A leucine on a short surface helix of bacterial parathion hydrolase is the hub of this site, and a 68-residue minibinder gathers its N-terminal loop and first helix around it. All structures and binding outcomes here are computed predictions, and none comes from an experiment.

Target sequence: MQTRRVVLKSAAAAGTLLGGLAGCASVAGSIGTGDRINTVRGPITISEAGFTLTHEHICGSSAGFLRAWPEFFGSRKALAEKAVRGLRRARAAGVRTIVDVSTFDIGRDVSLLAEVSRAADVHIVAATGLWFDPPLSMRLRSVEELTQFFLREIQYGIEDTGIRAGIIKVATTGKATPFQELVLKAAARASLATGVPVTTHTAASQRDGEQQAAIFESEGLSPSRVCIGHSDDTDDLSYLTALAARGYLIGLDHIPHSAIGLEDNASASALLGIRSWQTRALLIKALIDQGYMKQILVSNDWLFGFSSYVTNIMDVMDRVNPDGMAFIPLRVIPFLREKGVPQETLAGITVTNPARFLSPTLRAS

Starting binder: MSEAMKKMPPEEVARKFDELAKEAVEKKDIALAFKLYQYLYSDAKLREILRDHGVDPEKLMEELEKVM

Structure prediction before any mutation:
Amino acid sequence: MQTRRVVLKSAAAAGTLLGGLAGCASVAGSIGTGDRINTVRGPITISEAGFTLTHEHICGSSAGFLRAWPEFFGSRKALAEKAVRGLRRARAAGVRTIVDVSTFDIGRDVSLLAEVSRAADVHIVAATGLWFDPPLSMRLRSVEELTQFFLREIQYGIEDTGIRAGIIKVATTGKATPFQELVLKAAARASLATGVPVTTHTAASQRDGEQQAAIFESEGLSPSRVCIGHSDDTDDLSYLTALAARGYLIGLDHIPHSAIGLEDNASASALLGIRSWQTRALLIKALIDQGYMKQILVSNDWLFGFSSYVTNIMDVMDRVNPDGMAFIPLRVIPFLREKGVPQETLAGITVTNPARFLSPTLRAS
Amino acid sequence: MSEAMKKMPPEEVARKFDELAKEAVEKKDIALAFKLYQYLYSDAKLREILRDHGVDPEKLMEELEKVM
């Protein structure tokens, strides 16, 4: 329980910090200040990030669910142990950092993230923002209040942990609702104030990235601060290249969520509109071939616990994709090499692009 | 619903979906069962179409779960 004076001093310190640091950072930019990425284990330099998966989850849940009902996952300890094993497999395959895009309403547990990050020795960037399942207490907030909440999680810390978010996650599922528009605007304002980037959930078949881009641009947010996510959910290359040409990053982050093992089932593919993981991965090559290698981010959107679906869903998903978060380095990267993508280009996509994107970048404020 | 399903007559959607579900169960095809289950779980309009054409979506989900 903080007194009103302590809270106001913290908010005033944040305001002073934004004014002073934003002013200092705007004058110096990212040069000479030492670009650092906030992780659940503290800040790291961009060179420490290494191979980065930019759109993942430790546990996909709801606000408060893990704390209230840990036995749903067997136990909190069992969930943590499973996550450590999965992260160690990803590390053995070369992964050094993941971005956990779980927001408050996805049930983010930042203490769990820190625990598994330390045990597996994989950096984890935590997210602020809101997904498409916010509780009533969030849905009733103004754009200014939402901005203050995102700034709190970036500048002061998530909950009482002192752990700072390094990315802002937002979502639309088709045309943005009025509340989702406020969330996108608040994300843009928080990004402008802090340099922390924004990543999105889209319904890619509905070309959500177009409206998202318009909203971010209406707030003056640079496309270079935004990743348009779930973009491998469409084969509309002209949609993707138009966004990339405007400077947006393209998140090809759903690759193993294709029908692994359905590659030869024409009837299923035709009815369900599914595309093989290889077809999704070839979007990476298509964007490279169009000259947009620097705009590409790749990920699995994988998890170790999942309570926002049927109870046994993670058991099924693990049987379908036993590589889990290692699917990108173990299957996708070698596949792209076989298709002729140079290793230097793949390193650019998995190391250089994420580091540049995640580094907070302030321009004039 | 998928873009392909949205362009089909509802009775054709129901028939083809039911055929794939039966295939998944018969062949114990985990990947197919999982994908069909995801559509049934998340898509109320699809479930309505199935019911309207004599396909019980809750029974399909139960059968697919046995494969999964």

That leucine is target L271. The binder's second helix lies against target L262, L272 and I274 and a patch running from Y309 to M317. Every swap is made in the binder, and each mutant is compared with the parent, meaning the best design so far.

Binder L32, in the second helix, rests against target L262. What does L32Y do?

Result: Predicted affinity falls sharply. The tyrosine reaches target A268 and L272 as well as L262, but makes no hydrogen bond to the target. It may be burying its hydroxyl without a partner.

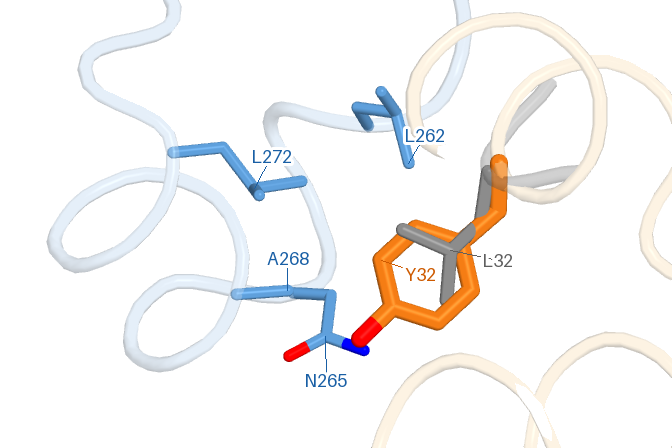
L32Y with the old side chain in gray, the new one in orange, and target L262, N265, A268 and L272 in blue. Here and below, any dashes link polar atoms that lie close in one sampled model; the discussion ignores those that don't recur across predictions.

Binder I30, in the same helix, only grazes target V316, R319 and V320. How does I30Q fare?

Result: The calculation strongly disfavors it. Glutamine brushes target V316 and R319, and binder F17 loses target L272. A polar amide may suit this largely nonpolar edge poorly, though such light contacts hardly explain so large a drop.

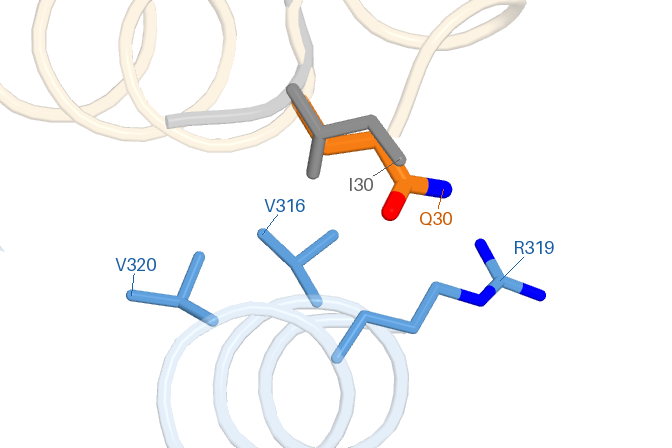
I30Q beside target V316, R319 and V320.

Binder K6, in the N-terminal loop, has no lasting target contact, while L32 touches target L262. What happens with K6F+L32Y?

Result: Predicted binding is greatly reduced. F6 finds no partner, and Y32 meets target L262 and A268, again without hydrogen bonding. Binder E23 also loses its hydrogen bond to target N265, which may add to the cost.

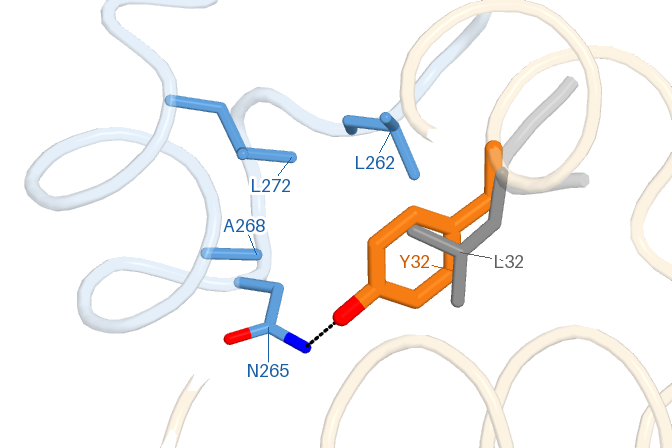
L32Y among target L262, N265, A268 and L272.

Binder M8, also in the loop, leans on target L271, and L32 still sits on target L262. What about M8F+L32Y?

Result: Predicted affinity rises, and this mutant becomes the parent. F8 covers target A270 and L271. Y32 lies against target L262, N265, A268 and I274 and now hydrogen bonds to the backbone of E263. Since L32Y alone is disfavored, M8F makes the difference in this pairing, perhaps by seating the binder so that the hydroxyl finds a partner.

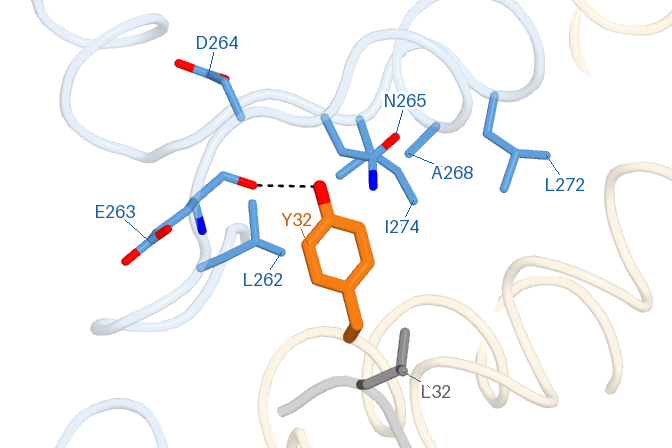
L32Y with target L262, E263, N265, A268 and I274.

Binder K6 still makes no stable contact with the target. How does K6F behave on its own?

Result: Predicted binding is reduced. F6 does not engage the target either. Binder K35 gains contact with target L262 but also approaches the like-charged target R280, so repulsion is a possible indirect cause.

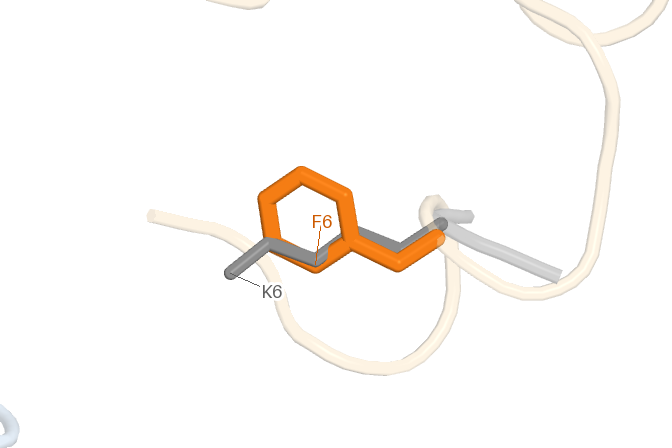
K6F, with no target residue near enough to draw.

Binder Y32 bonds to the backbone of target E263, and F34 sits on target I313, V316, M317 and V320. What follows from Y32L+F34L?

Result: The pair is disfavored by the calculation. L32 has no hydrogen bond and only skims the target, while L34 keeps just target V316 and M317. The leucines probably fill less space than the rings, though their effects cannot be separated.

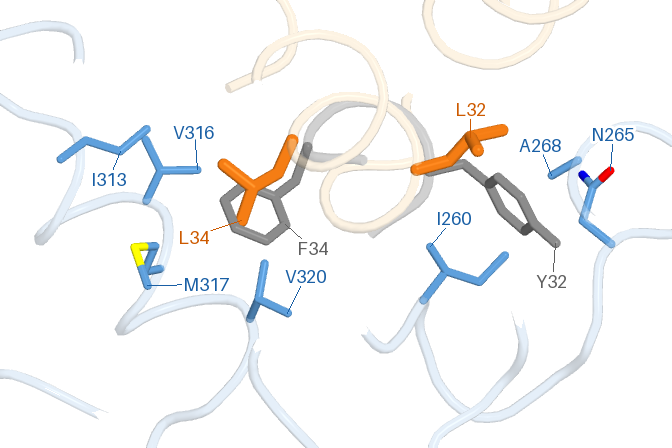
Y32L+F34L near target N265, A268, I313, V316 and M317.

Binder Y39, in the second helix, touches target L272 and I274 and hydrogen bonds to the L272 backbone. Which way does Y39H go?

Result: Predicted binding is improved, and H39 joins the parent. Histidine keeps both nonpolar contacts without the hydrogen bond, while binder Y32 gains a bond to the backbone of target N265. The smaller ring may let the helix settle more favorably.

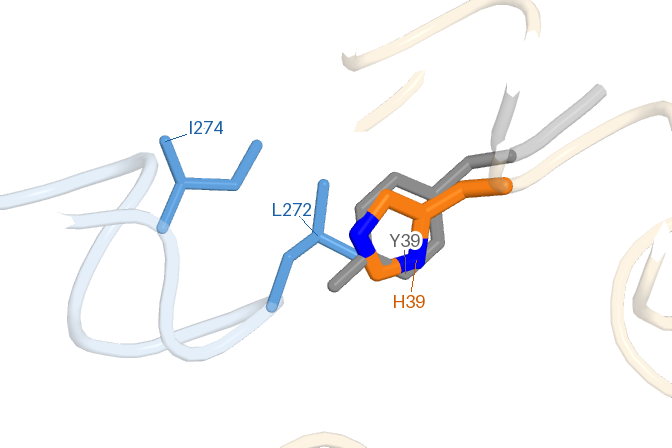
Y39H against target L272 and I274.

Binder E11, in the first helix, has no regular target partner, whereas Y32 bonds to the backbone at target E263 and N265. What does E11A+Y32L bring?

Result: Predicted affinity falls steeply. L32 retains only target L262, and binder M5 loses its hold on target L271 and L272. The missing tyrosine is the likelier cause, although E11A is not tested alone.

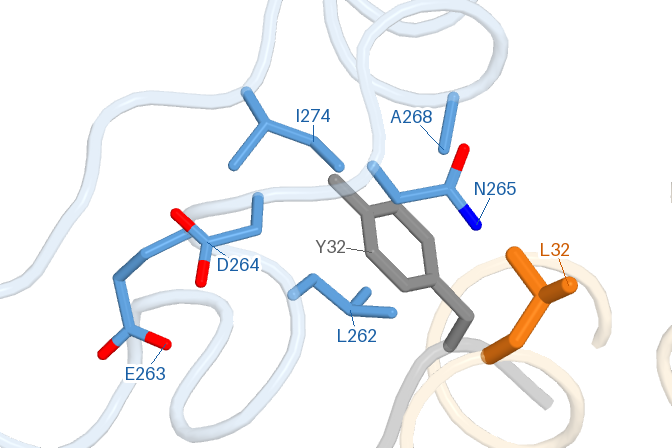
Y32L beside target L262, E263, N265, A268 and I274.

Binder A4 skims target A270 through G273, E19 has no settled contact, I30 grazes target V320, and F34 lies on target I313, V316 and M317. How does A4W+E19A+I30V+F34Y compare?

Result: The calculation favors it, and all four swaps are carried forward. W4 reaches target S205, L272 and G273, and Y34 contacts target A259, V316, M317 and V320. A19 and V30 stay peripheral. The new aromatic contacts plausibly supply the gain, but no single swap can be credited.

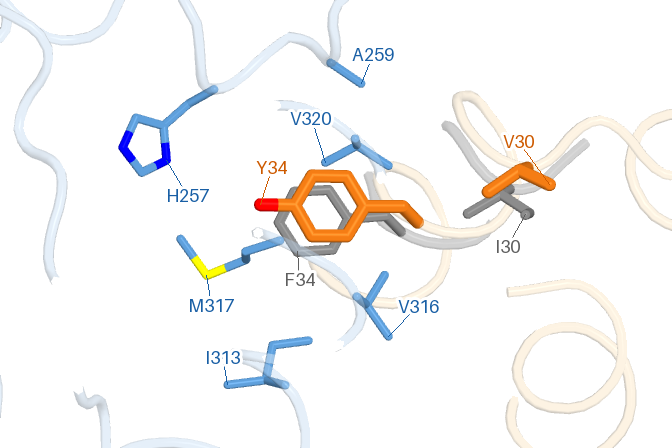
I30V+F34Y with target A259, I313, V316, M317 and V320.

Binder F8 covers target A270 and L271, and F17, in the first helix, presses on target L271 and L272. What is the effect of F8Y+F17L?

Result: Predicted binding is much reduced. Y8 keeps the same partners, but L17 scarcely reaches the two target leucines, and binder M5 no longer nestles against them. A loosened hydrophobic cluster seems likely, though the added hydroxyl could also contribute.

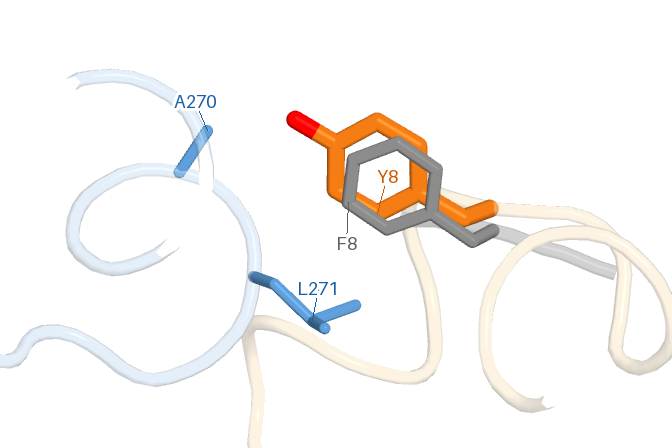
F8Y next to target A270 and L271.

Binder F8 lies on target A270 and L271, while Y32 fits among target L262, N265, A268 and I274. Where does F8M+Y32S lead?

Result: It is heavily disfavored by the calculation, which finds no reliable bound arrangement. There are no new contacts to interpret, but removing both rings presumably leaves too little surface to seat the binder.

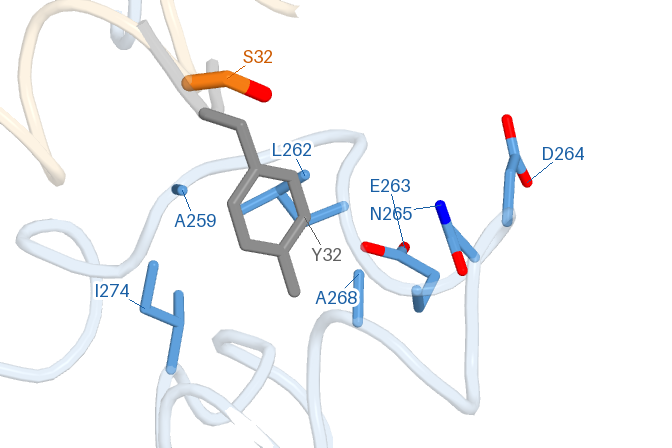
Y32S near target L262, E263, N265, A268 and I274.

Binder Y41, in the second helix, meets target Y309 and V310. The binder's last residue, M68, touches target V316 and bonds through its backbone to target R319. What comes of Y41L+M68Q?

Result: Predicted affinity falls a long way. L41 has no lasting contact, Q68 only brushes target R319, and binder Q38 loses target Y309. A shorter side chain and a more polar one together appear to uncover this nonpolar patch.

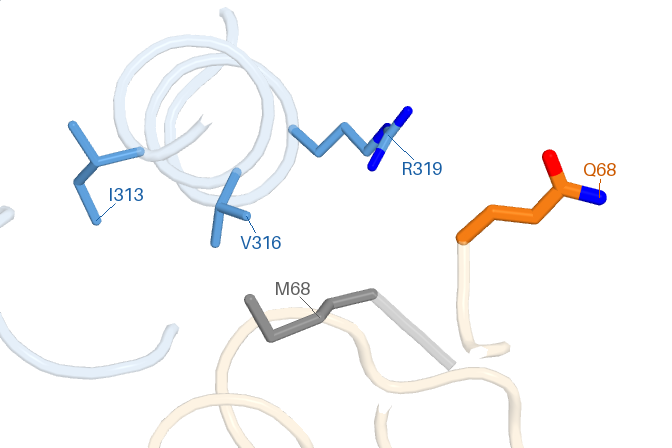
M68Q beside target I313, V316 and R319.

Binder A31, Y32 and K35 surround target L262, with K35 also bonding to the backbone of target H257, and binder M68 rests on target V316. How does A31I+Y32M+K35S+M68W turn out?

Result: Predicted binding is severely reduced, and the binder cannot be placed with confidence. Crowding at positions 31 and 68 or lost hydrogen bonds at 32 and 35 could be responsible.

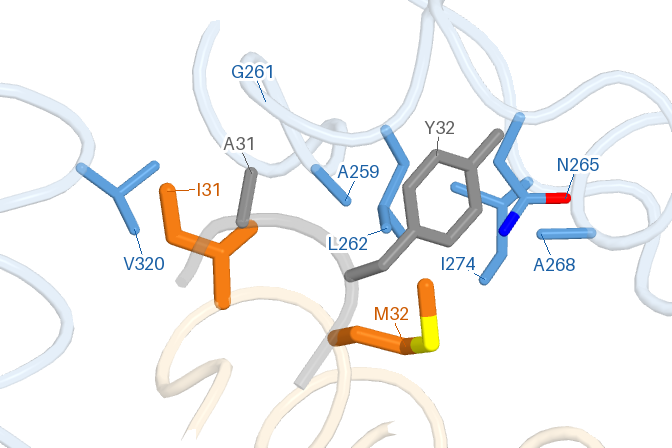
A31I+Y32M among target A259, G261, L262, N265 and A268.

Binder Y34 lies within the second helix, against target A259, V316, M317 and V320. What does Y34P change?

Result: The calculation disfavors it by a wide margin and gives no dependable complex. Proline removes the aromatic ring and lacks the backbone NH that a helix uses for hydrogen bonding, so it probably disturbs its neighbors too.

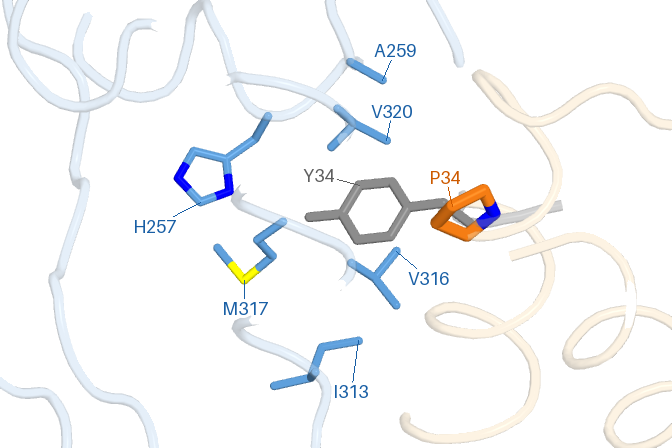
Y34P laid onto the parent's pose, with target A259, V316, M317 and V320.

Binder W4 touches target S205, L272 and G273, F8 covers target A270 and L271, V30 grazes target V320, and Y32 bonds to target E263 and N265. What of W4Y+F8K+V30Q+Y32M?

Result: There is a large fall in predicted affinity. Y4 gains a hydrogen bond to target D235 but leaves S205, K8 loses target A270, Q30 remains marginal, and M32 lacks the bonds to the target backbone. The new polar contact apparently cannot repay the combined losses.

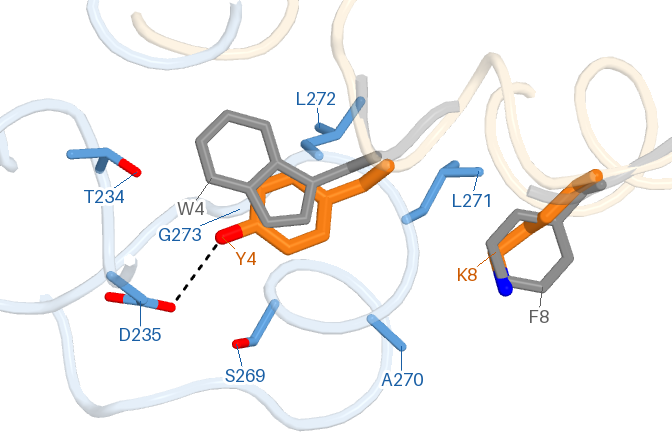
W4Y+F8K with target D235, A270, L271, L272 and G273.

Binder L20, in the first helix, sits against target S267 and A268. How is L20F received?

Result: Predicted binding is drastically reduced, with no trustworthy placement of the binder. These small target residues may bring the two helices too close together to admit a rigid ring.

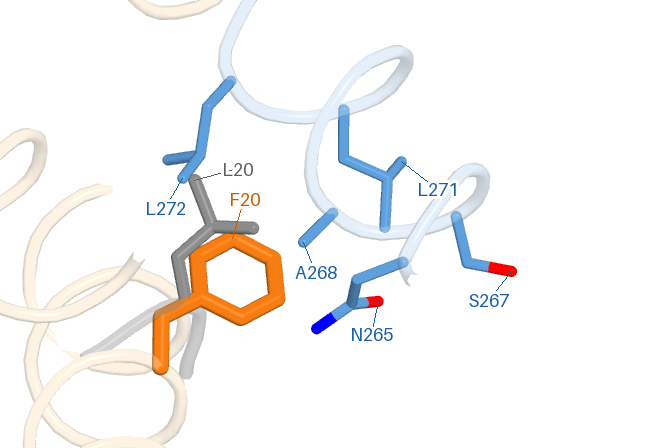
L20F near target N265, S267, A268, L271 and L272.

The best design overall carries A4W+M8F+E19A+I30V+L32Y+F34Y+Y39H. Its predicted binding is greatly improved over the start, and its interface is modelled with confidence.

Final binder: MSEWMKKFPPEEVARKFDALAKEAVEKKDVAYAYKLYQHLYSDAKLREILRDHGVDPEKLMEELEKVM

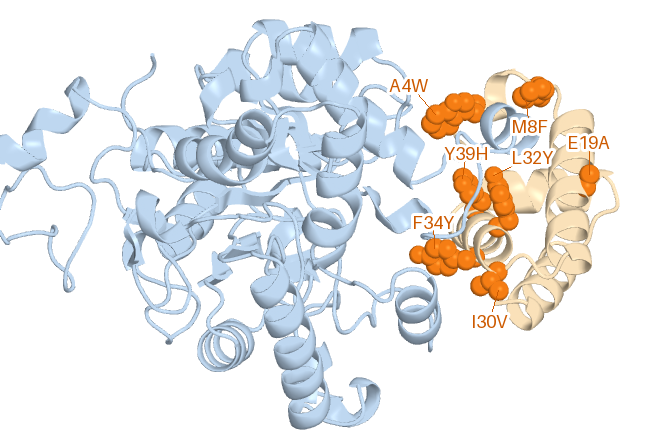
The final complex, with the target in pale blue, the binder in pale orange, and side chains that differ from the start as orange spheres.

For this target, the predictions favor a hydrophobic collar around target L271 and L272, built from binder W4, M5, F8 and F17, with histidine preferred over tyrosine at 39 and leucine over phenylalanine at nearby 20. Beside target L262 they favor tyrosine at binder position 32, but only in designs that also carry F8, where it hydrogen bonds to the target backbone. A small A31 and a long K35 accompany it. The target patch from Y309 to V320 is best covered by large aromatic or nonpolar side chains, here binder Y34, Y41 and M68.

The calculations disfavor proline at binder position 34, glutamine at 30 and phenylalanine at the noncontacting position 6. They also disfavor mutants that give up the rings at 8, 17, 32 or 41 in the parent, although that evidence comes from combined swaps and does not fix each position's share.